# Mutating a minibinder against a cyanobacterial NYN domain protein

The target is an NYN domain-containing protein from Cyanophyceae, and the sequence here may represent a single domain of it. The binding site is a largely helical surface, bordered by a short stretch of strand and some loop residues.

Target sequence: MSFNKHFSSGIEPIKYLFIDGGSLDSVLATFSKELFGDRELEINYYHLAKGYQKVFYYDCLPVKKEGENELAYKSRIKPKIELFNHLKSLDRFHVYEGTARFRDKNKGQEQKQVDIMIAVDMLTHSFRRNMQEATLLTGDLDFKPLIDALVQDGMHVELWYPKGKANYELVDAADSRKPLTIGTVQHWFTKSFQSKMNLPDTSQVQNVTLGMEWSEIVKIEKKTYSAFFYENKGLYAAVVPNKDGGNYLHRHDDLNQLKFYVEHLYGLDIYRPNDF

The starting minibinder, 93 residues long: MEVDLEGLNVQPFDRVAELLKDPSPWDYDVLDVFFPILEKMPLEDVKDGVKYILLKAYGGEYKELLEGAEIESVEDLRKVMFRALSEALRRRR

All structures and binding effects described here are computed, and would need experiments to confirm them. Each variant is made from, and compared with, the parent sequence, meaning the best design so far.

## 1. Q to S at position 11

After the mutation of Q to S at position 11, the binder is predicted to bind more loosely. Serine shortens a polar side chain in the binder's first helix, so lost reach may matter. Neither version has a reliable placement on the target, however, so no particular contact can be blamed. The parent sequence keeps Q11.

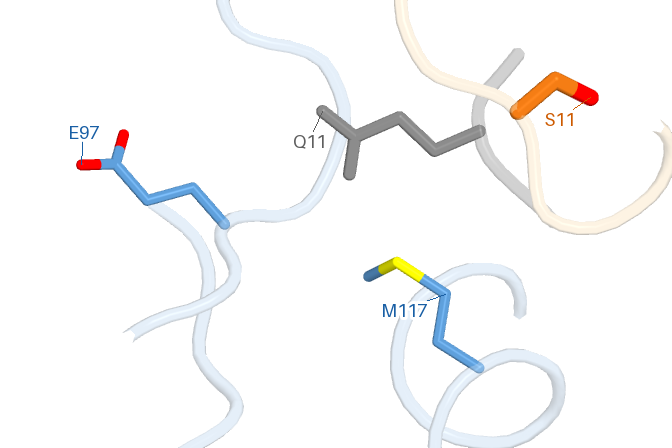
Q to S at position 11, with the old side chain in gray, the new one in orange, and target E97 and M117 in blue. These views use one predicted model apiece and draw its polar contacts as dashes; the description keeps to bonds found in a majority of the models.

## 2. D to W at position 29

Predicted binding with D to W at position 29 holds. A small acid in the second helix becomes a large aromatic, but the docking remains uncertain, leaving no contacts to interpret. The parent sequence keeps D29.

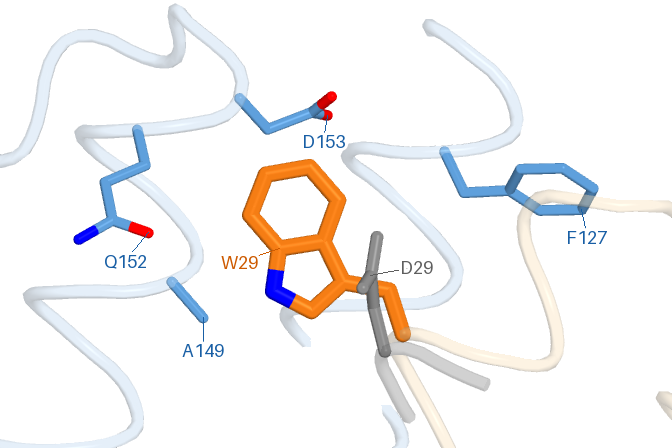
D to W at position 29, with target F127, A149, Q152 and D153.

## 3. D to N at position 4

The variant with D to N at position 4 is modelled as about equivalent to the parent sequence. This loop residue loses its charge while keeping its size. The complex is still poorly defined, and the mutation is not retained here.

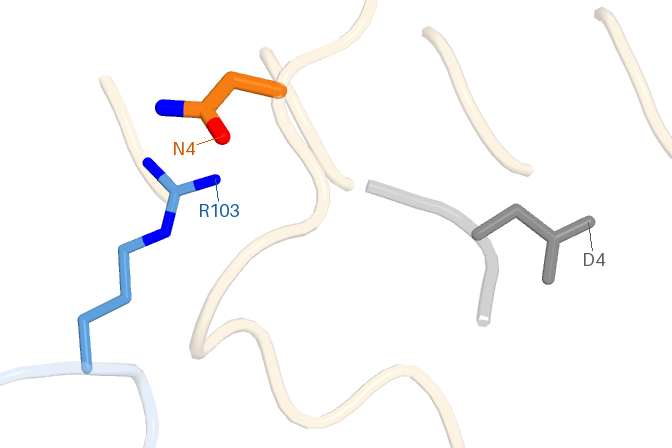
D to N at position 4 beside target R103, with the old binder laid onto the new pose.

## 4. V to I at position 3

Against the parent sequence, the variant with V to I at position 3 roughly ties on predicted affinity. An extra carbon in the N-terminal loop leaves the binder's placement unresolved, and V3 stays.

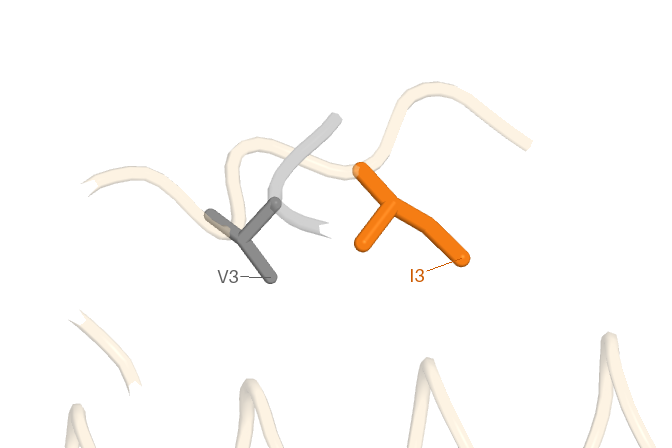
V to I at position 3, with the old binder laid onto the new pose and no target residue near enough to draw.

## 5. D to I at position 48 and Y to L at position 52

After D to I at position 48 and Y to L at position 52, the binder is expected to bind more weakly. Both mutations put aliphatic side chains on the third helix, replacing an acid and an aromatic. Without a trustworthy complex, the contacts cannot explain the loss or divide it between them. Neither is kept.

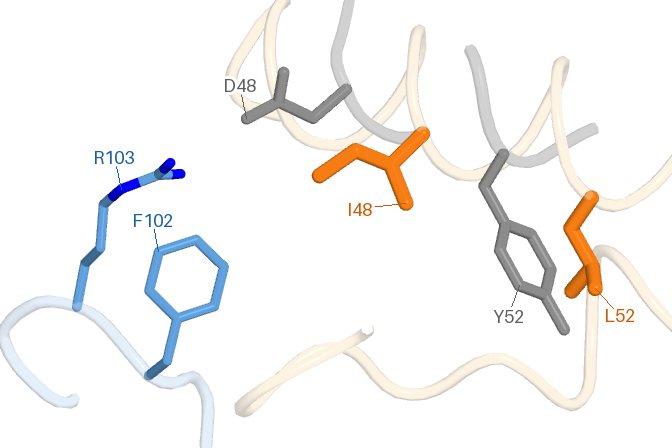
D to I at position 48 and Y to L at position 52, with target F102 and R103.

## 6. L to A at position 38

Predicted binding with L to A at position 38 improves greatly. The binder now takes up a well-defined position, in which A38, on its second helix, just grazes target I116.

Since alanine makes so little contact itself, the gain probably comes from removing bulk. Leucine may prevent the helix from settling against the target, whereas a methyl group leaves room. This variant becomes the parent sequence.

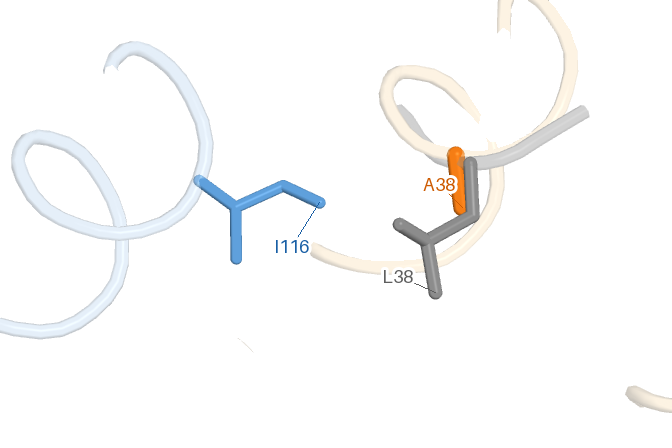
L to A at position 38, with target I116.

## 7. W to F at position 26

The variant with W to F at position 26 is predicted to be an improved binder. In the second helix, W26 rests against target F127. The phenylalanine keeps that contact and also reaches target L123, which suggests that the smaller, wholly nonpolar ring fits this hydrophobic patch better.

Elsewhere, the backbone of binder L8 loses a hydrogen bond to target R101, apparently an affordable cost. F26 joins A38 in the parent sequence.

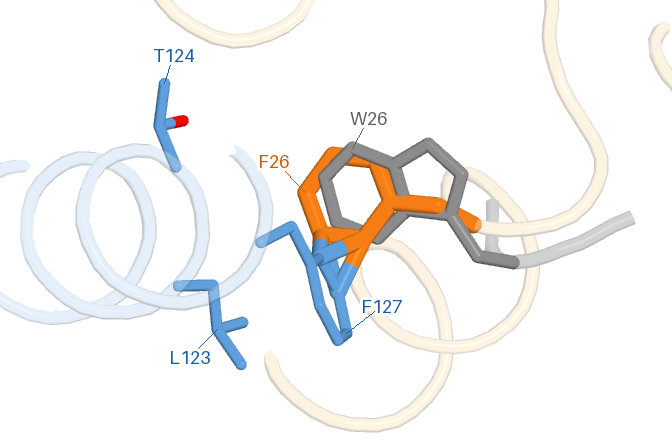
W to F at position 26, with target L123, T124 and F127.

## 8. R to A at position 15

Against the parent sequence, the variant with R to A at position 15 loses heavily on predicted affinity. From the first helix, R15 lies against target M117 and D121 and forms a salt bridge with the latter. Arginine suits such a spot, offering a long stem for packing and a positive tip for the acid.

Alanine offers neither, and the binder can no longer be placed reliably. R15 therefore looks like an anchor, and it stays.

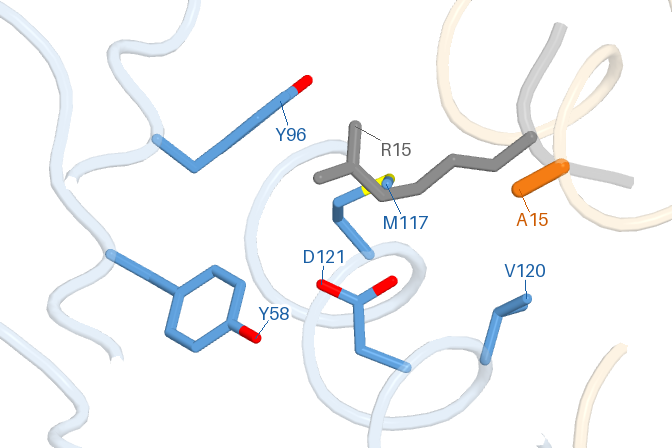
R to A at position 15, with target Y58, Y96, M117, V120 and D121.

## 9. Q to E at position 11

After Q to E at position 11, the binder is predicted to bind much as before. In the first helix, Q11 hydrogen bonds to the backbone of target E97 and T99 and sits against T99 and M117. Glutamate is similar in shape but lacks the amide donor, and it preserves only the M117 contact.

Those hydrogen bonds thus seem dispensable. Together with the serine result, this hints that length matters more than the amide, although serine was tested in a different parent sequence. Q11 remains.

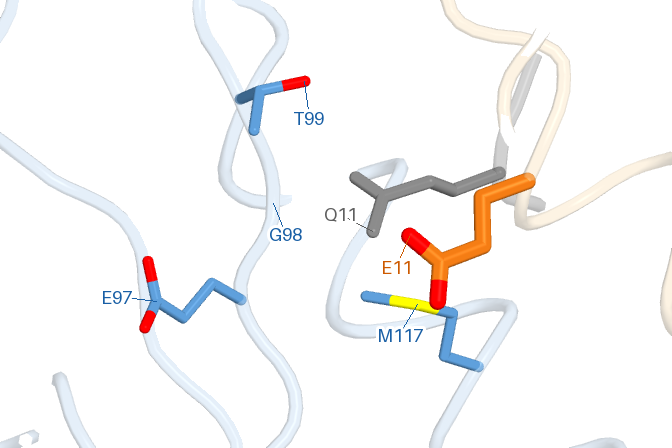
Q to E at position 11, with target E97, G98, T99 and M117.

## 10. A to V at position 38

Computed binding with A to V at position 38 worsens sharply. Valine presses against target I116 where alanine only brushes it, and binder Q11 loses its hydrogen bonds to the backbone of target E97 and T99.

The previous variant tolerates losing those bonds, so here they may just signal a shifted binder. Crowding at I116 is the likelier cause, since it accounts for both valine and leucine. A38 is kept.

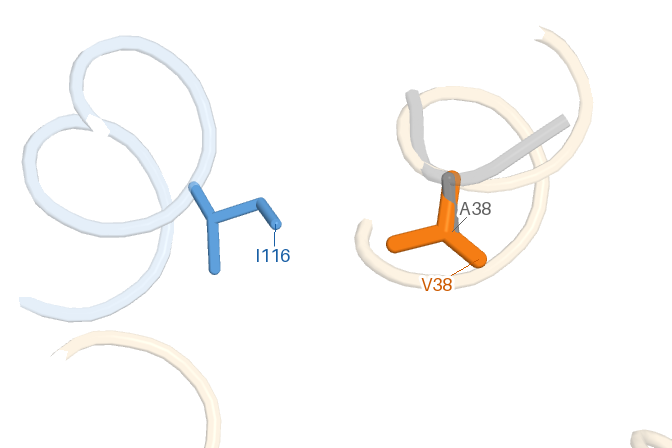
A to V at position 38, with target I116.

## 11. D to L at position 29 and E to F at position 44

The variant with D to L at position 29 and E to F at position 44 is modelled as a severely compromised binder. In the parent sequence, D29 on the second helix makes glancing contact with target L123, as E44 on the third does with target R103 and K105. With both acids replaced by hydrophobic residues, the docking becomes uncertain.

Such light contacts do not readily explain so large a drop. E44 may supply longer-range attraction to its basic neighbours, but neither mutation is tested alone. Both are discarded.

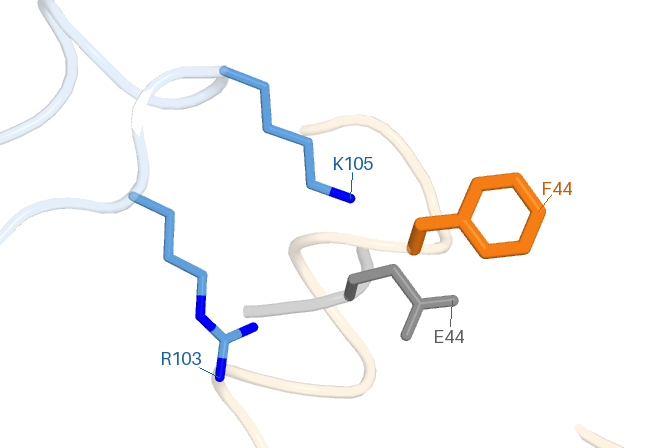
E to F at position 44 near target R103 and K105, with the variant laid onto the earlier design's pose.

## 12. E to D at position 6

Against the parent sequence, the variant with E to D at position 6 is about level on expected affinity. This loop residue hydrogen bonds to target R103 through its own backbone, and the shorter acid does the same. Binder D45 loses a hydrogen bond to target N106 with no evident penalty. The parent sequence is unchanged.

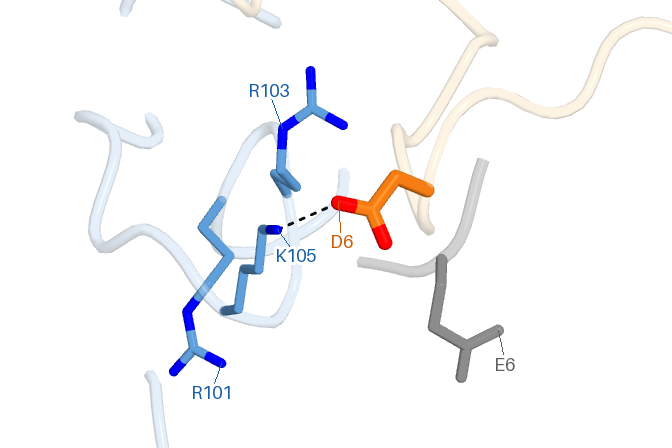
E to D at position 6, with target R101, R103 and K105.

## 13. K to I at position 40 and E to R at position 44

After K to I at position 40 and E to R at position 44, the binder is expected to bind far more loosely. K40, in the second helix, lies along target K112 and forms a salt bridge with target D142. Isoleucine keeps only the packing. R44 gains a salt bridge to target D104 but brings positive charge close to target R103.

Binder I37 also loses contact with target D115, and binder D45 its hydrogen bond to target N106. The lost salt bridge and the new repulsion are both plausible causes, and they cannot be separated here. Neither mutation is carried forward.

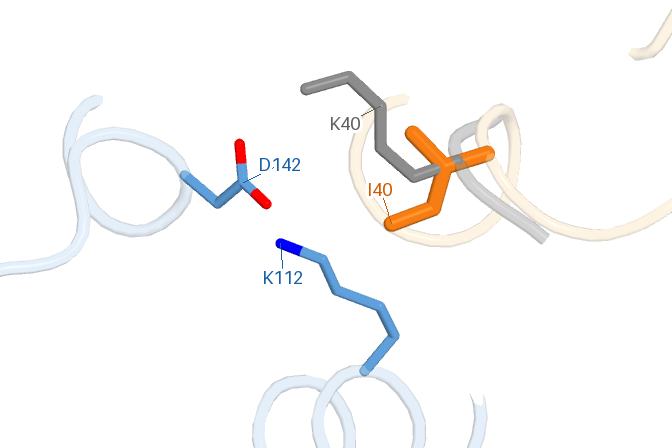
K to I at position 40, with target K112 and D142.

## 14. D to N at position 4 and P to D at position 42

Predicted binding with D to N at position 4 and P to D at position 42 improves greatly. Where D4 only skims target R103, N4 hydrogen bonds to it through the binder backbone. In the loop after the second helix, P42 rests on target N106 and Q109. D42 instead lies against target K107, forms a salt bridge with it, and makes a backbone hydrogen bond to Q109.

Nearby, binder M41 gains contact with target Q109, and binder D45 with target R103. On the debit side, binder K40 comes close to the like charge of target K112, and binder N9 and D45 lose hydrogen bonds to target Q113 and N106, respectively.

An acid facing K107 is an appealing explanation, especially as N4 alone makes little difference in variant 3. That test lacks a defined complex, though, so the gain belongs to the pair. Both mutations are kept.

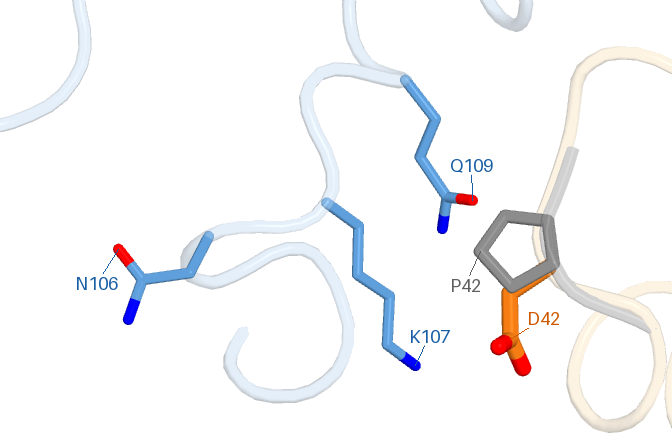
P to D at position 42, with target N106, K107 and Q109.

## The best design and what the target favors

Variant 14 is the best overall: MEVNLEGLNVQPFDRVAELLKDPSPFDYDVLDVFFPIAEKMDLEDVKDGVKYILLKAYGGEYKELLEGAEIESVEDLRKVMFRALSEALRRRR

It differs from the start by N4, F26, A38 and D42, has a confidently modelled interface, and is predicted to bind far better.

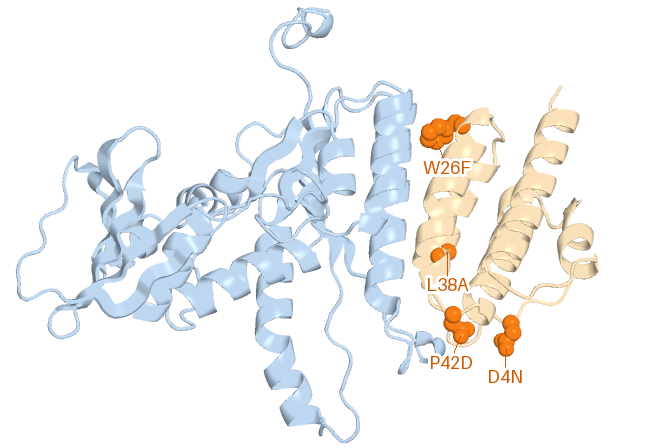
The whole final complex, with the target in pale blue, the binder in pale orange, and side chains that differ from the start as orange spheres.

The predictions favor a close hydrophobic fit to the target's helices. Binder position 38 does best with a small side chain, alanine, opposite target I116, which binder P12, F34 and I37 also contact. At position 26, phenylalanine is preferred over tryptophan against target L123 and F127.

Around that core, they favor complementary charge. The clearest case is arginine at position 15, paired with target D121. Lysine at 40 near target D142, aspartate at 42 facing target K107 and an acid at 44 near target R103 also appear useful, as may asparagine at 4, though the support comes from paired mutations. Binder D45 and D48 add salt bridges to the same basic region. Position 11 accepts glutamine or glutamate, and position 6 either acid.

The changes to avoid, on these predictions, are adding bulk at 38, truncating R15, and probably shortening Q11 or replacing the third helix's target-facing acids with hydrophobic or positive side chains.